# Changing a minibinder against a clostridial HAD-IA family hydrolase

The target was an HAD-IA family hydrolase from Clostridia.

Target sequence: MKTYDYILFDLDGTITDSKPGIVNCIKYALDRHGIAYTSAILDKMVGPPFRVSMKEFFGLELDQIEELIKDYRSVYSTGGWRACKVYDGVFDMLAALKNAGKRLAVATSKPIKFTSVMVEELGLKPYFDYVAGASSDASKEAKSDVIELALDNLGVKDKSKVLMVGDRLYDIVGAQETGVDCMAVLWGYGDKDEFEKYGADYIVETPADVVDFLLK

Starting binder sequence: MRINEFTREELEELLMAVYKAEEEFFHKNAGLAGTPAYDEKYEIFKSLIKKLEKMLKEAEEEEAAQ

Folding the sequences together gives this model.
């Protein structure tokens, strides 16, 4: 049975759910323009491009849509992005893996200064031996770059002992480019068709499944 | 002068792809606004969207005129 000693996690869509922050900022923009909505409509707006959703659900013209996007982006940039949550079961997963002696790191394409704020504010910092995020000068933005950064800082000698855990094709491709295995999770933003197309080594449904895989 | 290289359906698919890419770029990099690298790419997305929306409107008008 193959064993993994180093577990790297993507942040958005794997550890953290950005949907609450996005929904809050959509509400702000719609309220500011006097546009009525339901929670069901808001849920459907996360995922598809907002320009498409705003036209489909509210019948808005392009000029109105651009004004809404401007308002959305203003509040999202100034702090709205911080209103995210940790997925159910993720804290239990991280605790179980850490208690079993696994070395854990974040490997995210999100800029490090935002990543550091989120990891600290959400109480995630105690679980991770290292947090790798994108550099501000864009020279180290690719998933493979942040994976290599995490490997270097964890002191990894044997890449066959490393598992990248993520929810999107970028995690799969980045793992392949760096020579580590990838586990794709279904609780985030990607789907099984994407994972199979890009060749994930493993596909799991829940954080408990990750624990079962790694500790059995 | 109008360029008729793309069908209306092709323009819709291109515009959908650009909308998705621009939105992902924004969400990933929202705090970097004002840096040269961010602003340059943001302007490219704005230009792409404006051009594609114009081309799509022209294609729709041509179909309606037939």
């Amino acid at each position: 049975m193959k064993t993994y000693d180093y577990i790297l996690f993507d942040l958005d869509g794997t550890i953290t759910d950005s949907k609450p922050g996005i929904v809050n900022c959509i509400k702000y923009a719609l309220d500011r323009h006097g546009i009525a909505y339901t929670s069901a409509i808001l849920d459907k707006m996360v995922g598809p491009p907002f320009r498409v959703s705003m036209k489909e659900f509210f019948g808005l013209e392009l000029d109105q849509i651009e004004e809404l996007i401007k308002d959305y982006r203003s509040v999202y940039s100034t702090g709205g992005w911080r209103a995210c949550k940790v997925y159910d079961g993720v804290f239990d997963m991280l605790a179980a893996l850490k208690n079993a002696g696994k070395r854990l790191a974040v490997a995210t394409s999100k800029p490090i200064k935002f990543t550091s704020v989120m990891v600290e504010e959400l109480g995630l910092k105690p679980y991770f031996d290292y947090v790798a995020g994108a550099s501000s000068d864009a020279s180290k933005e690719a998933k493979s770059d942040v994976i290599e950064l995490a490997l270097d800082n964890l002191g990894v000698k044997d890449k066959s002992k490393v598992l990248m855990v993520g929810d999107r094709l970028y995690d799969i491709v980045g793992a392949q480019e760096t020579g580590v295995d990838c586990m794709a999770v279904l609780w985030g933003y990607g789907d099984k068709d994407e994972f199979e197309k890009y060749g994930a080594d493993y596909i799991v449904e829940t954080p408990a499944d990750v624990v079962d895989f790694l500790l059995k | 002068m109008r360029i008729n290289e793309f069908t209306r359906e092709e323009l819709e698919e291109l515009l959908m792809a650009v909308y998705k890419a621009e939105e992902e770029f924004f969400h990933k990099n929202a705090g970097l606004a004002g840096t040269p690298a961010y602003d340059e790419k943001y302007e490219i997305f704005k230009s792409l969207i404006k051009k594609l929306e114009k081309m799509l409107k022209e294609a729709e008008e041509e179909e309606a005129a037939q």

Every structure and outcome described here came from computation, and none was measured.

## E to Y at position 53

We begin in the binder's second helix, where E53 lay against target L62, close to the like charge of target E66. Tyrosine was predicted to be beneficial, and this mutant became the working design. Y53 kept the L62 contact, and binder H27 gained one with target I22. Relief of charge repulsion probably helped.

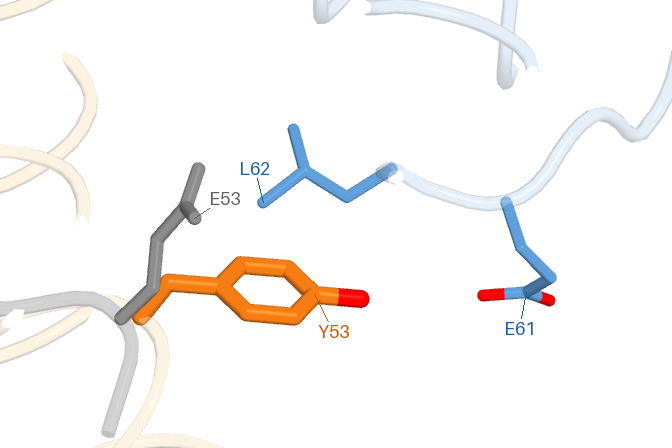
E to Y at position 53, with the old side chain gray, the new one orange, and target E61 and L62 blue. Dashes in these pictures mark polar contacts in a single prediction; the discussion ignores those that don't recur across predictions.

## Y to D at position 42

In the same helix, Y42 only grazed target R73. Predicted affinity was higher with aspartate, so the change stayed. D42 found no lasting partner, while binder E24 settled against target Y170. These contacts offered no clear explanation.

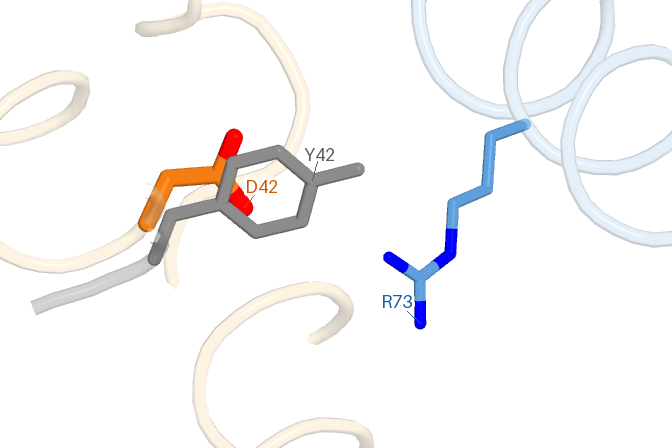
Y to D at position 42, with target R73.

## E to Q at position 23

In the binder's first helix, E23 rested on target P49 and F50 and hydrogen-bonded to the F50 backbone. Glutamine was predicted to be deleterious and was set aside. The binder adopted another pose, with Q23 meeting target I112, L149 and the G133 backbone. In this background, glutamate may have helped fix the pose.

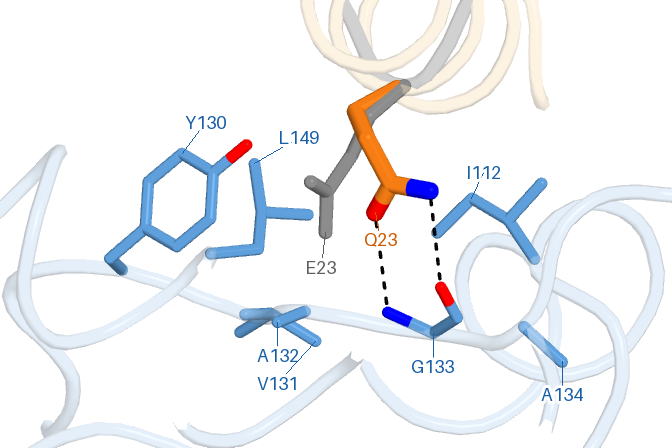
E to Q at position 23, the old binder overlaid on the new pose, with target I112, G133 and L149.

## E to W at position 23 and F to E at position 26

This mutant replaced both binder E23, beside target P49 and F50, and binder F26, which leaned on target R73 and Y76. It was predicted to destabilize the complex greatly and was dropped. The binder could not be placed reliably; crowding at 23 or loss of the ring at 26 may have contributed.

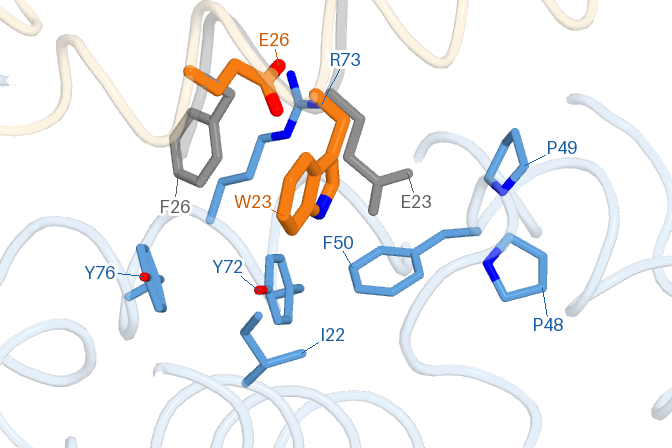
E to W at position 23 and F to E at position 26, overlaid on the earlier pose, with target P49, F50, R73 and Y76.

## A to Q at position 30 and G to Q at position 31

Further along the first helix, A30 touched target Y76, and G31 skimmed target S77 and F114. With two glutamines, predicted affinity was lower, and neither was kept. The binder moved, its Q30 meeting target K125, Y130 and V131, while Q31 had no stable partner. Perhaps the longer side chains fitted the original site poorly.

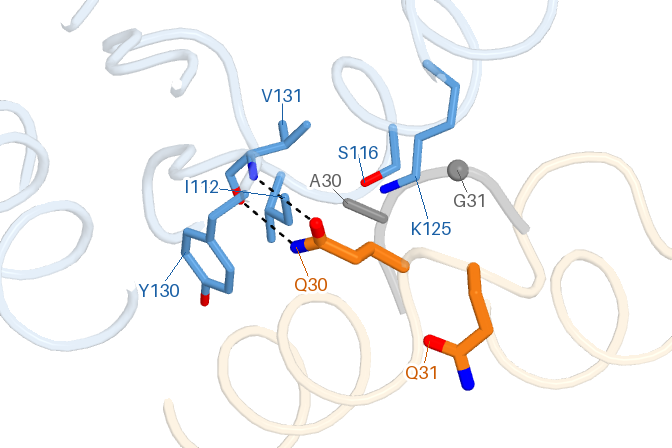
A to Q at position 30 and G to Q at position 31, the old binder overlaid on the new pose, with target K125, Y130 and V131.

## F to P at position 26 and K to R at position 28

Binder F26 lay against target R73 and Y76, and binder K28 against target S109. The pair of changes was predicted to be strongly deleterious and was discarded. No reliable pose emerged. Proline within a helix breaks backbone hydrogen bonding, making it the likelier cause, though neither change was tested alone.

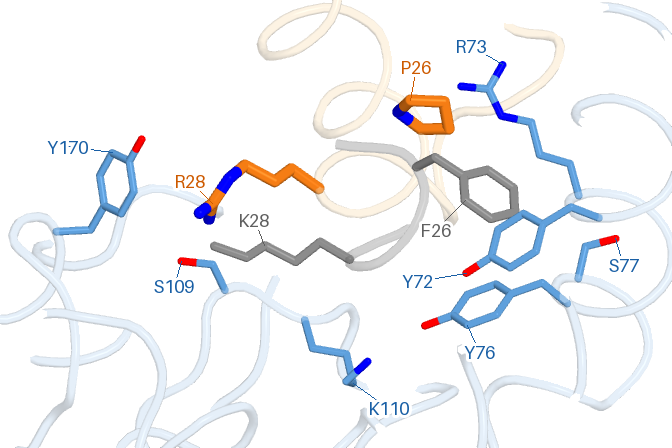
F to P at position 26 and K to R at position 28, with target R73, Y76 and S109.

## M to Q at position 16

In the first helix, M16 covered target P49 and V52. Predicted affinity was far lower with glutamine, so methionine stayed. The mutant had no dependable placement, suggesting that this nonpolar patch needed a hydrophobic partner rather than an amide of similar length.

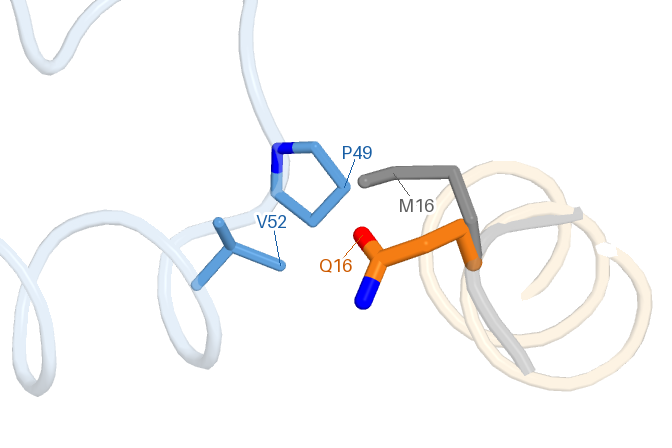
M to Q at position 16, overlaid on the earlier pose, with target P49 and V52.

## E to D at position 22 and G to P at position 31

Binder E22 formed salt bridges with target R51 and R73, while binder G31 scarcely reached target S77 and F114. Together the changes were predicted to stabilize the complex, and both entered the working design. D22 kept both bridges, P31 met target W81 and F114, and binder F26 and A30 gained contacts nearby. A less flexible acid, added nonpolar contact, or both could have helped.

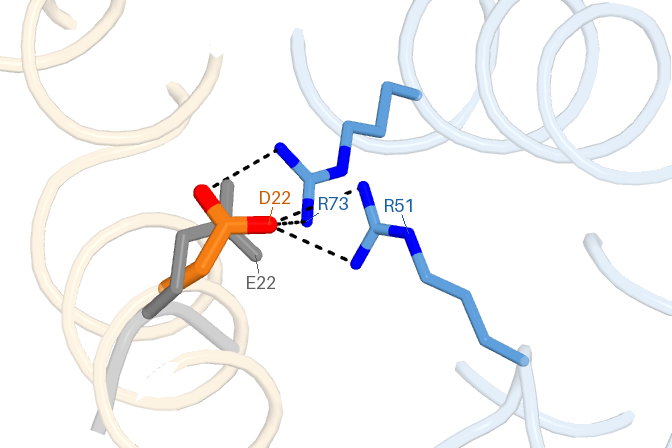
E to D at position 22, with target R51 and R73.

## K to F at position 20 and F to W at position 26

Binder K20 touched target P49, and binder F26 now nestled among target Y72, R73, Y76 and S77. This mutant's predicted affinity was much lower, and it was dropped. F20 still met P49, but W26 lost S77. Despite new polar contacts elsewhere, binder H27 lost its hydrogen bond to Y72, and binder M16 left P49. The added bulk may have displaced the helix.

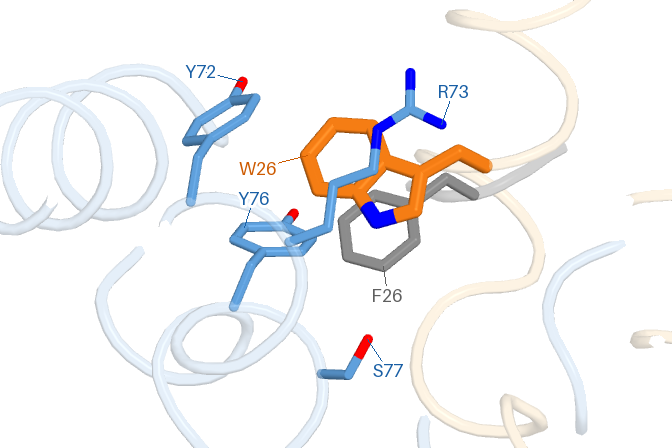
F to W at position 26, with target Y72, R73, Y76 and S77.

## E to P at position 24

Binder E24 made a salt bridge with target R168 and a hydrogen bond with target Y170. Proline was predicted to destabilize the complex and was not kept. Both interactions vanished, as did binder K20's contact with target P49. The missing carboxylate and a strained helix were both plausible causes.

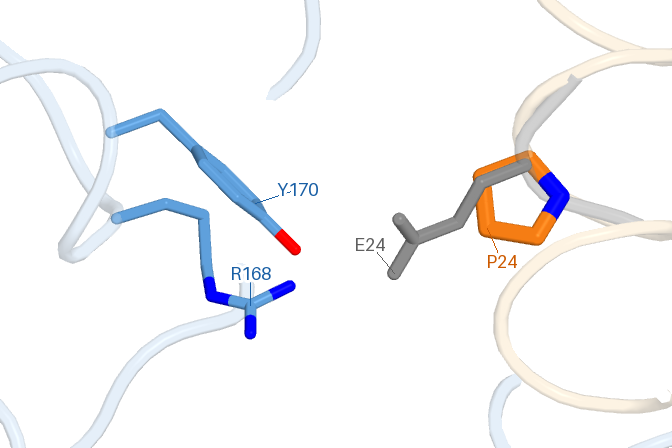
E to P at position 24, with target R168 and Y170.

## A to H at position 30 and Y to V at position 53

Binder A30 sat against target Y76 and S77, and binder Y53 against target L62. Predicted to be severely deleterious, this mutant went no further. Its pose was uncertain. Histidine may have crowded a tight site, or valine may have suited the second helix poorly.

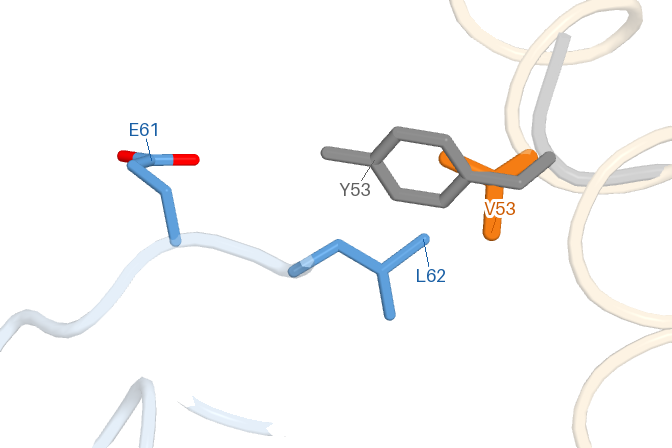
Y to V at position 53, overlaid on the earlier pose, with target E61 and L62.

## P to G at position 31 and L to F at position 32

Binder P31 contacted target W81 and F114, and its neighbor L32 contacted target P111 and F114. Predicted affinity fell, so the working design stood. G31's backbone hydrogen-bonded to target K113, and F32 spread toward the target loop around S136. Binder F26, H27 and K28 lost contacts, suggesting that the new arrangement pulled on the helix.

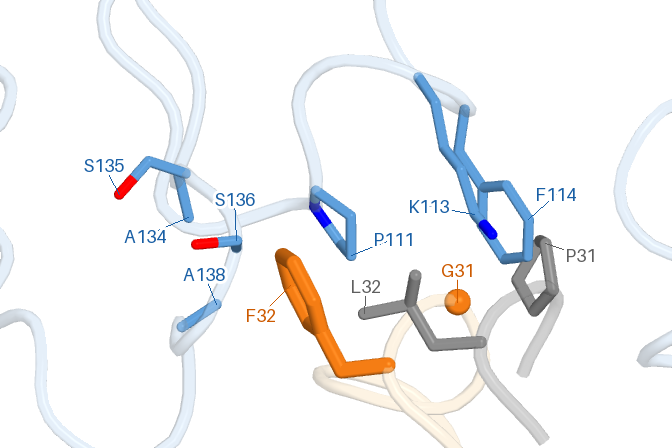
P to G at position 31 and L to F at position 32, with target P111, K113, F114 and S136.

## N to D at position 29

Binder N29 only brushed target P111. Aspartate was predicted to be deleterious and was left behind. It brushed P111 just as lightly, so the contacts did not explain the result.

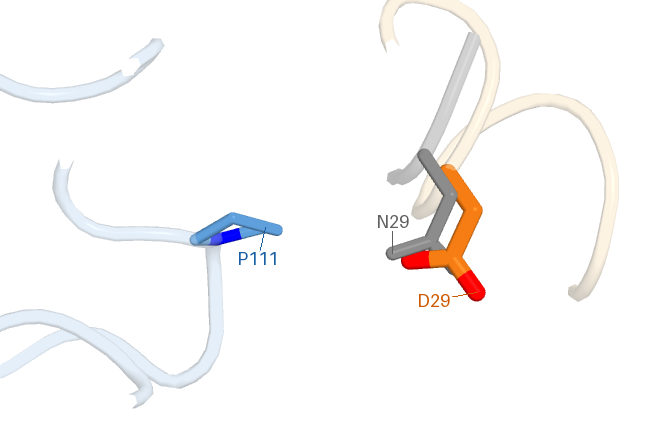
N to D at position 29, with target P111.

## P to G at position 31 and Y to H at position 53

Here binder P31 again started against target W81 and F114, and binder Y53 against target L62. The changes were predicted to be neutral and were not adopted. H53 kept L62, G31 made only glancing contacts, and binder N29 and L32 reached target A138. Proline's contacts thus seemed dispensable, or their loss was offset.

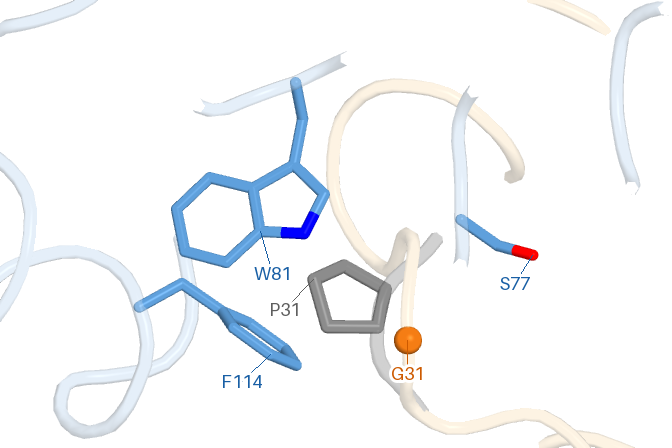
P to G at position 31, with target S77, W81 and F114.

## Y to L at position 19 and E to Q at position 23

Binder Y19 lay across target P49, R51 and V52, while binder E23 still held target P49 and F50. The combination was predicted to be beneficial and became the working design. L19 kept P49 and R51, and Q23 hydrogen-bonded to the target backbone at both P48 and F50, as suits an amide that can donate and accept. Glutamine alone had fared worse earlier, so its effect probably depended on L19 or the intervening changes at 22 and 31.

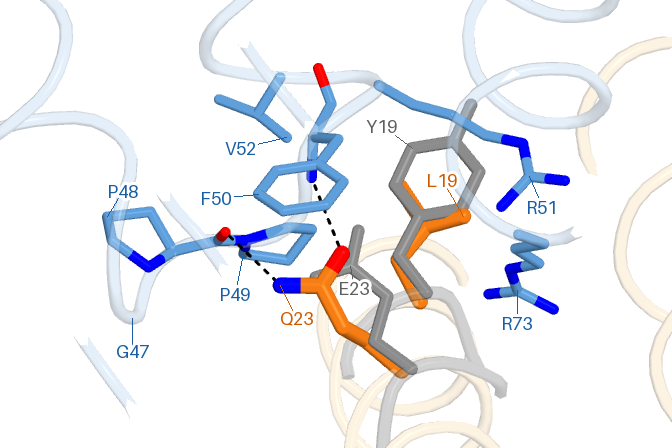
Y to L at position 19 and E to Q at position 23, with target P48, P49, F50 and R51.

## F to Q at position 26 and H to V at position 27

Binder F26 contacted target Y72, R73, Y76 and S77. Binder H27 touched target I22, Y72 and Y76, hydrogen-bonding to Y72. Replacing both was predicted to destabilize the complex sharply, so both rings stayed. Q26 retained only R73, and V27 only I22, suggesting that contact with the target's tyrosines mattered.

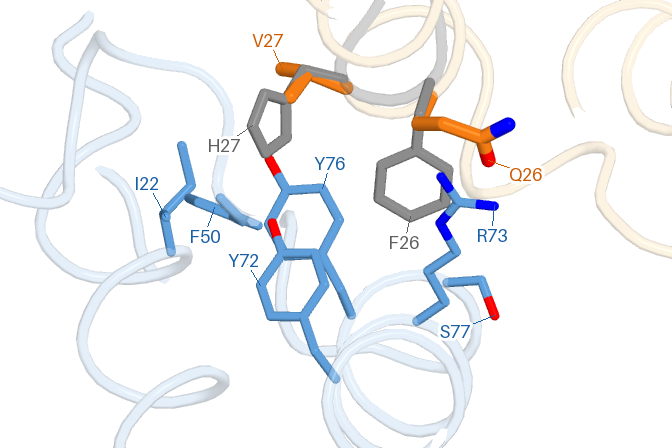
F to Q at position 26 and H to V at position 27, with target I22, Y72, R73 and Y76.

## E to A at position 9

Early in the first helix, E9 had no persistent target contact. Alanine was predicted to be neutral and was not carried forward. It found no partner either, consistent with a position outside the interface.

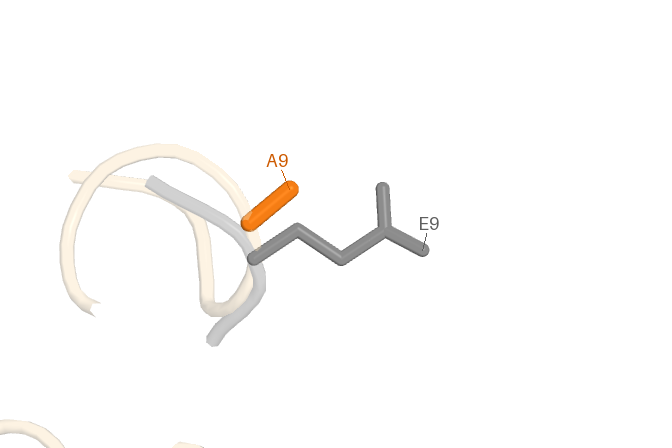
E to A at position 9, with no target residue close enough to draw.

## What this target wants from a binder

The best design combined Y to L at position 19, E to D at 22, E to Q at 23, G to P at 31, Y to D at 42 and E to Y at 53. Its predicted affinity was far higher than the starting binder's, and its interface was modelled with confidence.

Final binder sequence: MRINEFTREELEELLMAVLKADQEFFHKNAPLAGTPAYDEKDEIFKSLIKKLYKMLKEAEEEEAAQ

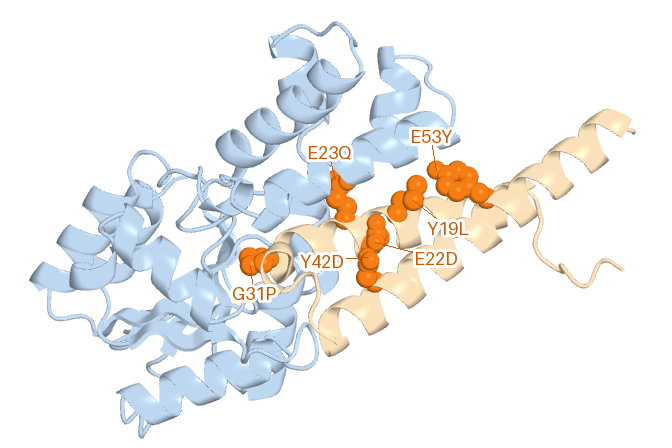
The final complex, with the target pale blue, the binder pale orange and the changed side chains as orange spheres.

The predictions favored an interface carried by the binder's first helix: hydrophobic M16 and L19 over target P49, an acid at 22 between target R51 and R73, and another at 24 facing target R168 and Y170. They favored the rings of binder F26 and H27 against target Y72 and Y76, with a small residue at 30. Position 23 suited a hydrogen-bonding partner for the target backbone, with glutamine favored only alongside binder L19, D22 and P31. On the second helix, an uncharged ring at 53 suited target L62.

The predictions disfavored glutamine at 16, proline at 24 and aspartate at 29. Mutants that replaced F26 or enlarged positions 30 or 32 also had lower predicted affinity, although each carried a second change that could have shared the blame.